Reading an antibody interface with the UPF0235 protein G4O13_00445

A valine in a loop near the end of the target's chain sits against both chains of the starting antibody Fv. The target is the UPF0235 protein G4O13_00445 from Chloroflexota. Every structure and outcome here is a computer prediction, and no binding has been measured.

Target: MSQKKATIQVHVQPGARSNELSWLEDGILRVKVTAPPRKGRANQALVALMAEVLGVPKSAVQIIRGTTGRRKLLAIQGLDSGELKKRLSVVEAGK

Starting Fv: VH: QVQLKQSGPGLVQPSQSLSITCTVSGFSLTSYVDHWVRQSPGKGLEWLGVIWSSGAISYNTPFTSRLSINKDNSKSQVFFKMNSLQSNDTAIYYCARQDSYSPGVFDYWGQGTLVTVSA VL: DILLTQSPVILSVSPGERVSFSCRASQSIDNDLHWYQQRTNGSPRLLIKYASTLESGIPSRFSGSGSGTDFTLSINSVESEDIADYYCQQTDSGPLTFGAGTKLELK

Predicted structure:
């Protein structure tokens, strides 16, 4: 089992027209998901999308804080913070 | 063998829209990430945006208001649309495949689509 | 945005000579620097990823070195098929950016 772990703060916007990633100003990742704003569905979509973007299994992505709110803290197993940053380098700043 | 074949118009009137279809073969859009890059005399190579295998997108900031990238996995096609073209949008537009383990590194490119915006 | 400055703009060499291409980043990008070749009327072709890792199918006369801000692409014995433009690209932080290129020509 890898000892590497990273965390990232996200802001989830459910019910969007498309799945979309962008950076908010203070290093918070905005994640738009098309899934409805019911917390079980939006959370599942968030985990799946983050796993894909980061190139890790879904089981490596856990919501550790904020399961009921739009602001969430995710834990990512198998990556350190440097690796996490680099795998998100293609994500551009939003407005 | 991996191929990305591009289509779309060569000549576009000012303020009109550009549409390019990138048809891929030799790999699945459900397994690979696709990017768009353009090349112009004024700004050289410019990254425009990405569509992940799930269909999630992220666009380069100057283009967010006028760029739309979509795909159809069953047709092996990625669709690039950009609105409100002006003369400085004259460029060669490329679709490119992201290397499997290298975010933002492009291992295969389409042949390019020359887009000229007339006066 | 991270600026990549390539120098010189044009390299003129004789066949068989060693040539080096310079790419300088405006801030440290670790080893997240990649090199592409583009022949006349062609699409970019990936040569080297992560400063020094040669892409499969690329001739061994190509090599890359550097980290941080200063990076070098080298061809140890130039062949006529190497006539092209060469671009560096960074993936350390968004937006992804490219250098303006260096043109290689034969004397």
């Amino acid at each position: 089992m890898s000892q590497k772990k990273a965390t990232i703060q996200v802001h989830v916007q459910p019910g969007a027209r498309s799945n979309e990633l962008s950076w908010l100003e203070d290093g918070i990742l905005r994640v738009k998901v098309t899934a409805p704003p019911r917390k079980g569905r939006a959370n599942q979509a968030l985990v799946a999308l983050m796993a894909e973007v980061l190139g890790v299994p879904k089981s490596a992505v856990q919501i550790i804080r904020g399961t009921t709110g739009r602001r969430k803290l995710l834990a990512i197993q198998g990556l350190d913070s440097g690796e996490l940053k680099k795998r998100l380098s293609v994500v551009e700043a939003g407005k | 063998q991996v191929q990305l074949k591009q289509s779309g118009p060569g000549l576009v009137q000012p303020s009109q829209s550009l549409s390019i279809t990138c048809t891929v073969s030799g790999f699945s859009l459900t397994s690979y990430v696709d990017h768009w890059v353009r090349q112009s005399p004024g700004k050289g190579l410019e990254w425009l945006g990405v569509i992940w295998s799930s269909g999630a997108i992220s666009y380069n900031t100057p283009f967010t208001s006028r760029l739309s990238i979509n795909k159809d996995n069953s047709k092996s096609q990625v669709f690039f649309k950009m609105n409100s073209l002006q003369s400085n949008d004259t460029a060669i537009y490329y679709c490119a495949r992201q290397d499997s383990y290298s975010p933002g590194v492009f291992d295969y490119w389409g042949q390019g689509t020359l887009v000229t915006v007339s006066a | 945005d991270i600026l990549l400055t390539q120098s010189p703009v044009i390299l003129s060499v004789s066949p068989g000579e060693r040539v080096s291409f310079s790419c300088r980043a405006s801030q440290s990008i670790d080893n997240d620097l990649h090199w592409y070749q583009q022949r006349t009327n062609g699409s970019p072709r990936l040569l080297i990823k992560y400063a020094s890792t040669l892409e499969s199918g690329i001739p061994s006369r190509f090599s890359g070195s550097g980290s941080g801000t200063d990076f070098t692409l080298s061809i140890n014995s130039v062949e006529s098929e190497d006539i092209a433009d060469y671009y560096c690209q960074q993936t350390d932080s968004g937006p992804l950016t490219f250098g303006a290129g260096t043109k290689l020509e034969l004397k």

Binder residues are marked HC (heavy chain) or LC (light chain), and unmarked residues belong to the target. Numbering is sequential along each chain. That valine, Val90, initially meets HC His35, Trp47 and Trp52 and LC Leu96. Each candidate is compared with the parent, the best design so far.

Q: What happens to predicted binding if we go with LC D32N?

A: It improves, and this candidate becomes the parent. In CDR-L1, LC Asp32 forms a salt bridge with Lys86, whereas the neutral asparagine only grazes it. LC Asp30 also loses its bridge, while LC Tyr50 settles against the lysine. These contacts do not readily explain the gain.

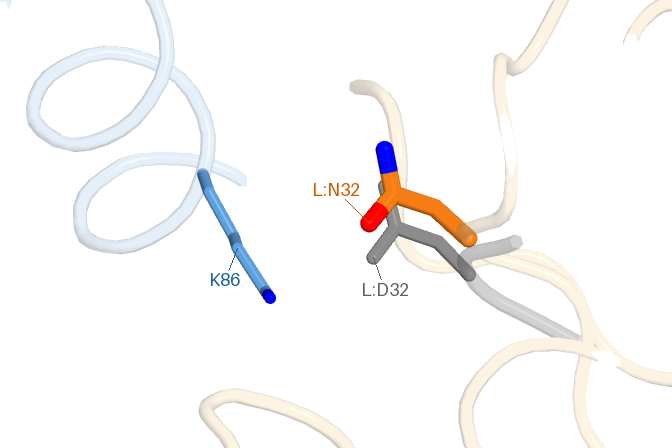
LC D32N beside Lys86, with the old side chain gray, the new one orange and target residues blue. Dashes in these pictures mark polar contacts in a single prediction; a bond that most other predictions lack is treated as absent in the text.

Q: Is complex formation predicted to be favoured or disfavoured by HC S53P with A56L?

A: Favoured, and both CDR-H2 mutations carry forward. Proline gives up the serine's hydrogen bonds to Glu52, but leucine extends the alanine's contact with Asn19 to Glu20, Leu21 and Leu49. Covering this partly hydrophobic patch may outweigh the lost bonds, though neither mutation is tested alone.

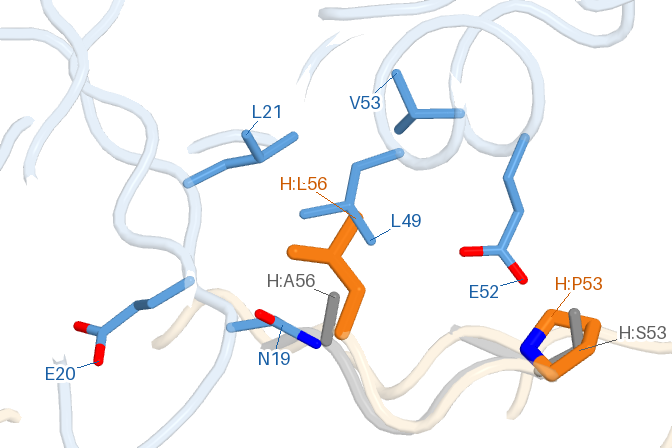
HC A56L and S53P near Asn19, Leu21, Leu49 and Glu52.

Q: Rate LC Y50F, T91V and G94S together: helps, hurts or neutral?

A: The set hurts predicted binding badly and is dropped. LC Phe50 loses the tyrosine's contact with Lys86. In CDR-L3, both backbone bonds to Ser89 survive, and LC Ser94 adds hydrogen bonds to Val91 and Glu92. Extra bonds evidently do not guarantee a better design.

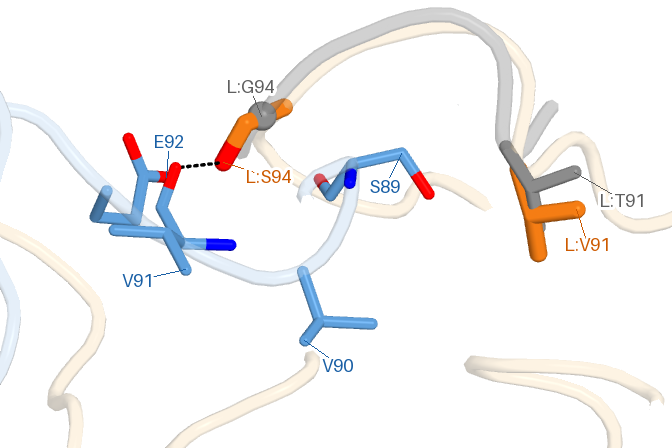
LC G94S and T91V beside Ser89, Val90, Val91 and Glu92.

Q: How does modelled binding shift, if at all, with HC L56M and Y59H?

A: It shifts sharply downward, so the parent stays. Methionine reaches the same four residues as leucine, and histidine, like the tyrosine it replaces, only brushes Glu92. The contacts leave the drop unexplained.

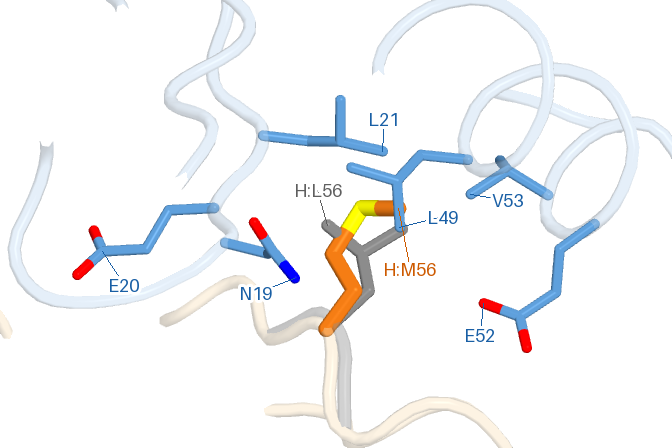
HC L56M among Asn19, Glu20, Leu21 and Leu49.

Q: What happens to predicted affinity when HC I57T and LC D92N are introduced?

A: Affinity falls, and neither is kept. HC Ile57 pairs its backbone with Asn19 and Leu21 and rests on Glu20, while threonine retains only the Leu21 bond. Neutralising LC Asp92 removes a salt bridge to Lys85. Either loss could contribute.

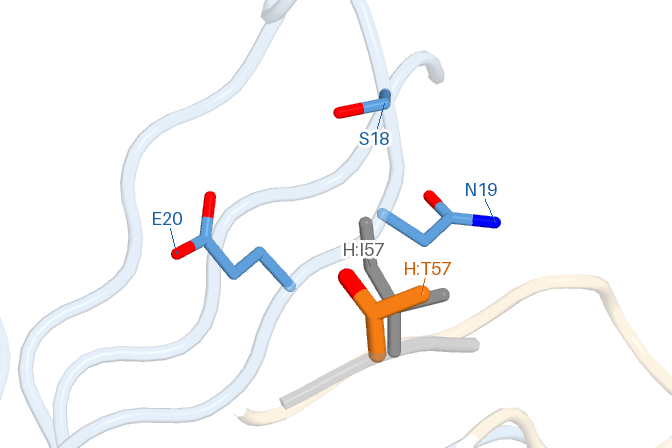
HC I57T beside Ser18, Asn19 and Glu20.

Q: Relative to the parent, would HC L56Y be expected to raise or lower binding?

A: Lower it, and by a lot, so leucine stays. Tyrosine keeps Asn19, Glu20 and Leu49 but trades Leu21 for Val31 and Val33. Across the interface, the light chain loses contacts with Lys85 and Lys86. The longer, hydroxyl-tipped side chain may fit this patch poorly.

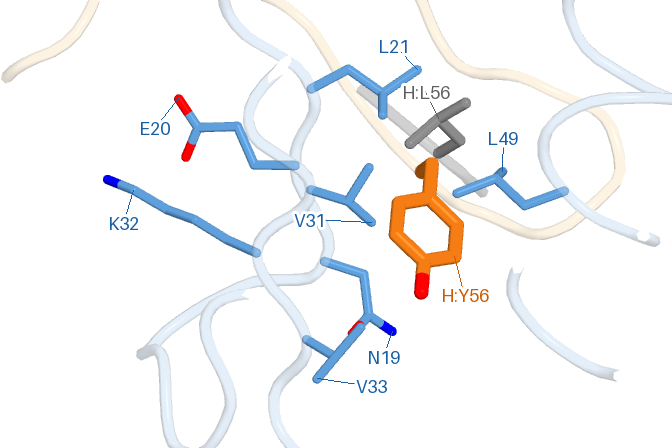
HC L56Y near Asn19, Leu21, Val31, Val33 and Leu49.

Q: What happens to computed binding with LC Y50R, T91R and S93K?

A: It gets weaker, and the parent stands. LC Arg50 leaves Lys86, LC Arg91 keeps the backbone bond to Ser89, and LC Lys93 merely skims Ser89. LC Asp30 regains its salt bridge, but LC Asp92 loses its own and LC Gly94 loses its Ser89 bond. Three added positive charges plausibly clash with a stretch bearing Lys85 and Lys86.

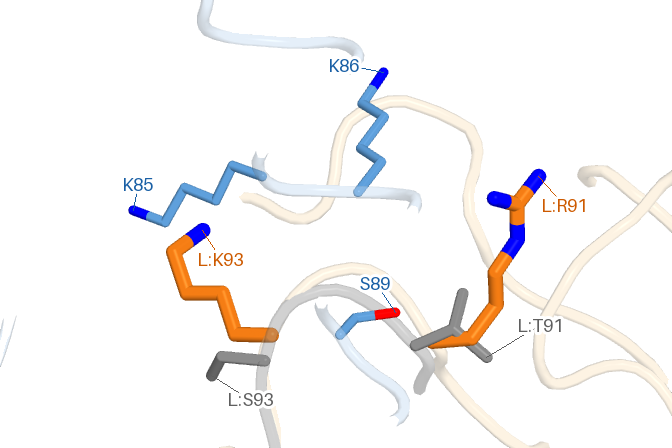
LC T91R and S93K near Lys85, Lys86 and Ser89.

Q: Do LC T91N and G94Q favour or disfavour the modelled complex?

A: They strongly disfavour it and are discarded. Both parent residues bond to Ser89 through their backbones. The candidate has no reliable docked position, so its contacts cannot be read. A disturbed CDR-L3 shape is one possibility.

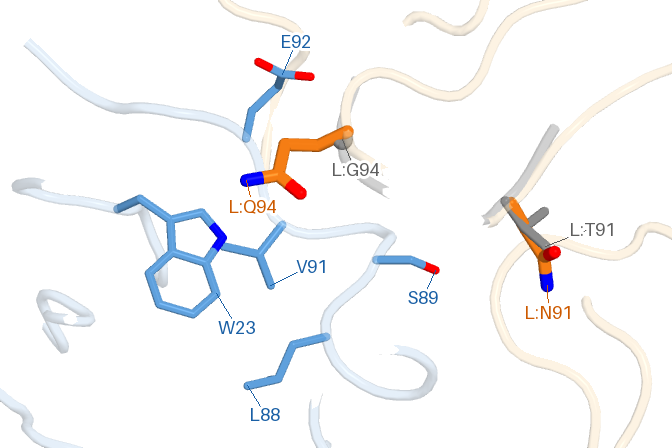
LC G94Q and T91N near Leu88, Ser89, Val91 and Glu92.

Q: Rate LC N32D with S93G: helps, hurts or neutral?

A: The pair hurts considerably in the prediction and is set aside. Aspartate restores the Lys86 salt bridge, while LC Tyr50 loses its contact there. Glycine, like serine, scarcely reaches Ser89. It might loosen CDR-L3, but the two effects cannot be separated.

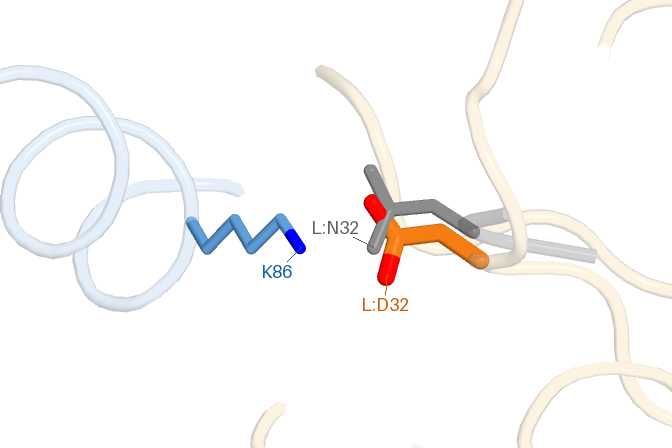
LC N32D beside Lys86.

Q: How does predicted binding shift, if at all, with LC S93N?

A: It doesn't shift appreciably, and the parent is retained. Serine and asparagine both make only glancing contact with Ser89, which fits a position that tolerates this modest polar swap.

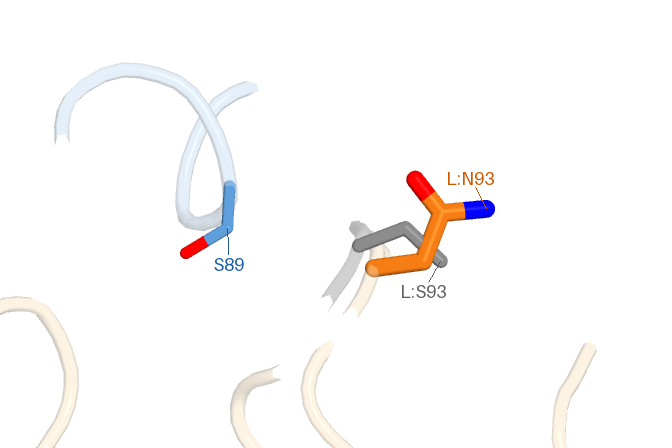
LC S93N beside Ser89.

Q: What happens to predicted affinity when HC Y101D and G104Y enter CDR-H3?

A: Affinity rises, giving a new parent. HC Gly104 hardly reaches Val90, whereas tyrosine lies against Val90 and Arg87 and hydrogen-bonds to the Arg87 backbone. HC position 101 has no lasting target contact either way. The binder shifts: HC Ser58 and Tyr59 gain bonds to Val90 and Glu92, while HC His35 leaves Val90 and HC Ile57 leaves Asn19 and Glu20. The new tyrosine is a plausible contributor, though it is not isolated.

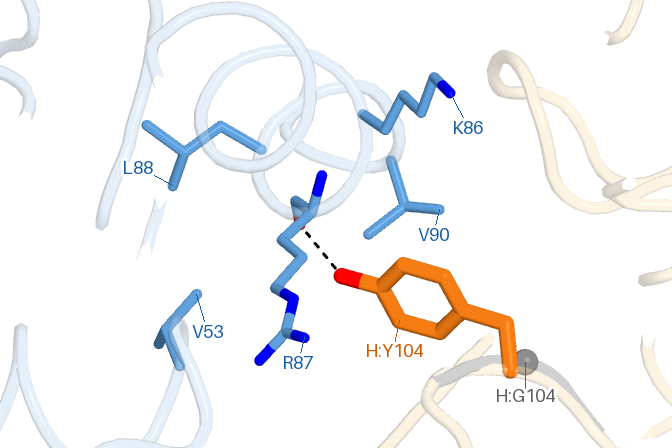
HC G104Y near Arg87 and Val90, with the old binder laid onto the new pose.

Q: Would HC L56F with LC N32R and L96M be expected to raise or lower binding?

A: Neither; binding would likely stay about the same, so the parent remains. Phenylalanine trades Asn19 for Val53 and Val91, and methionine keeps the leucine's contact with Val90. Arginine bridges to Glu83 but sits near the like-charged Lys86, and CDR-H3 loses its packing against Arg87. Gains and losses may cancel.

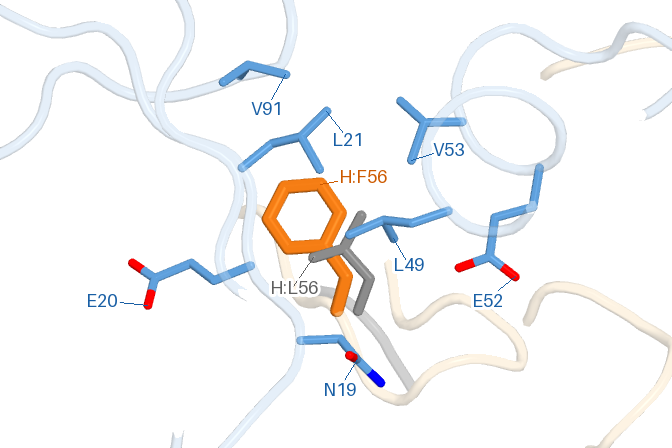
HC L56F among Leu21, Leu49, Val53 and Val91.

Q: What happens to modelled binding if we go with HC W52R, HC Y104F and LC S93Y?

A: It gets much weaker, and all three are dropped. HC Trp52 spans Glu52, Val53 and Val90, while arginine keeps only Glu52. HC Phe104 holds Val90 but, lacking the hydroxyl, loses the Arg87 bond as well as the packing there. LC Tyr93 gains contacts with Lys85, Lys86 and Ser89, and the binder moves. Stripping cover from the two valines may be costly.

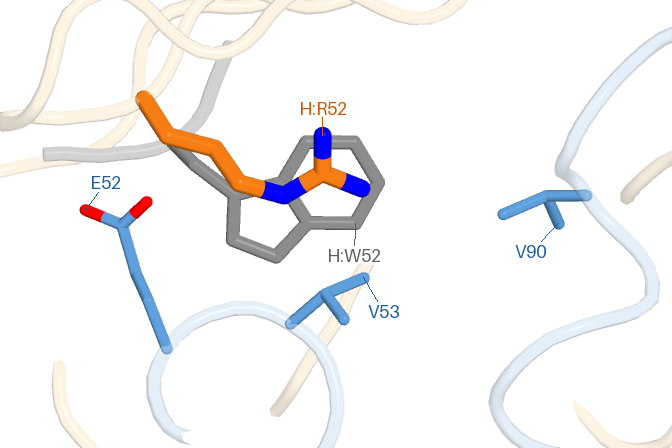
HC W52R beside Glu52, Val53 and Val90.

Q: Is complex formation predicted to be favoured or disfavoured by HC S54Y with Y59F?

A: Heavily disfavoured, so the parent stays. HC Ser54 hydrogen-bonds to Glu52 through both side chain and backbone, and HC Tyr59 makes a backbone bond to Glu92. No dependable pose emerges for the candidate. A bulky ring may crowd Glu52, but that is conjecture.

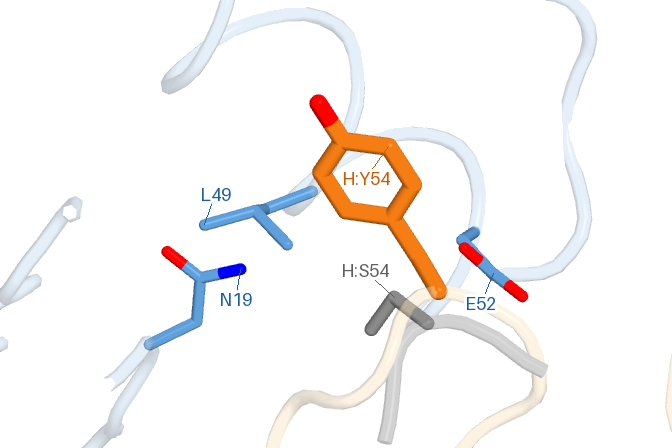
HC S54Y near Asn19, Leu49 and Glu52.

Q: Rate HC P103H: helps, hurts or neutral?

A: Neutral in the prediction, and proline is kept. Histidine preserves the CDR-H3 packing against Arg87, adds a hydrogen bond to it and reaches Gly55. The extra contacts bring no clear benefit.

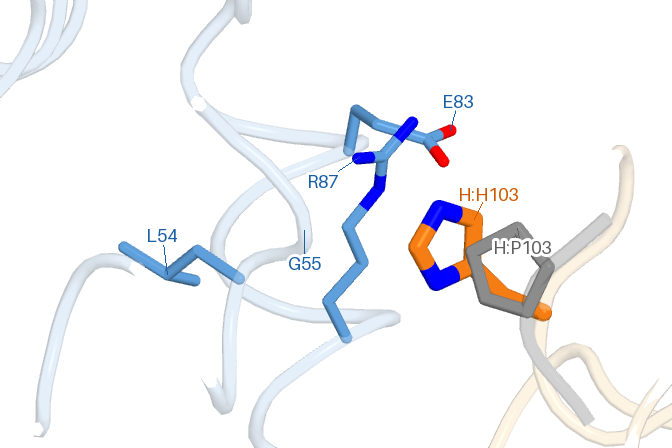
HC P103H near Gly55 and Arg87.

Q: How does computed binding shift, if at all, with LC N32D, D92N and S93N?

A: It shifts upward, and all three are kept. LC Asp32 regains its packing and salt bridge with Lys86, while LC positions 92 and 93 touch the target only lightly before and after. The bridge may help here, yet removing it helped in the starting design, and each of these mutations has appeared in an unsuccessful or neutral candidate. Context seems to matter.

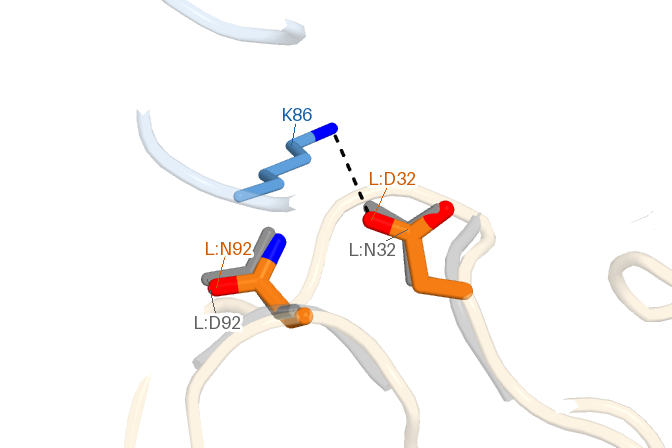
LC N32D and D92N near Lys86.

This last candidate is the best overall, predicted to bind far better than the start, with a confidently modelled interface. It carries HC S53P, A56L, Y101D and G104Y and LC D92N and S93N, with LC position 32 back to aspartate.

Final Fv: VH: QVQLKQSGPGLVQPSQSLSITCTVSGFSLTSYVDHWVRQSPGKGLEWLGVIWPSGLISYNTPFTSRLSINKDNSKSQVFFKMNSLQSNDTAIYYCARQDSDSPYVFDYWGQGTLVTVSA VL: DILLTQSPVILSVSPGERVSFSCRASQSIDNDLHWYQQRTNGSPRLLIKYASTLESGIPSRFSGSGSGTDFTLSINSVESEDIADYYCQQTNNGPLTFGAGTKLELK

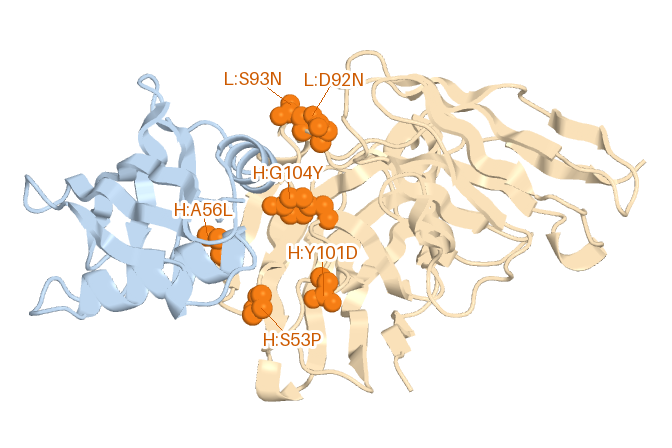
The final complex, with the target pale blue, the binder pale orange and side chains that differ from the start as orange spheres.

The predictions favour hydrophobic cover for Val90, supplied by HC Trp47, Trp52 and Tyr104 and LC Leu96, with HC Tyr104 also bonding to the Arg87 backbone. They favour leucine at HC 56 for the patch around Leu21 and Leu49, and a small hydrogen-bonding residue at HC 54 for Glu52. Backbone bonds from LC Gly94 to Ser89 and HC Tyr59 to Glu92 hold the target's tail. LC Asp30 and Asp32 complement Lys86, although the value of that pairing depends on the surrounding sequence.

The clearest thing to avoid is tyrosine at HC 56. On evidence from combined mutations only, the predictions also discourage clustering positive charge opposite Lys85 and Lys86, replacing HC Trp52 or LC Gly94, and adding bulk at HC 54.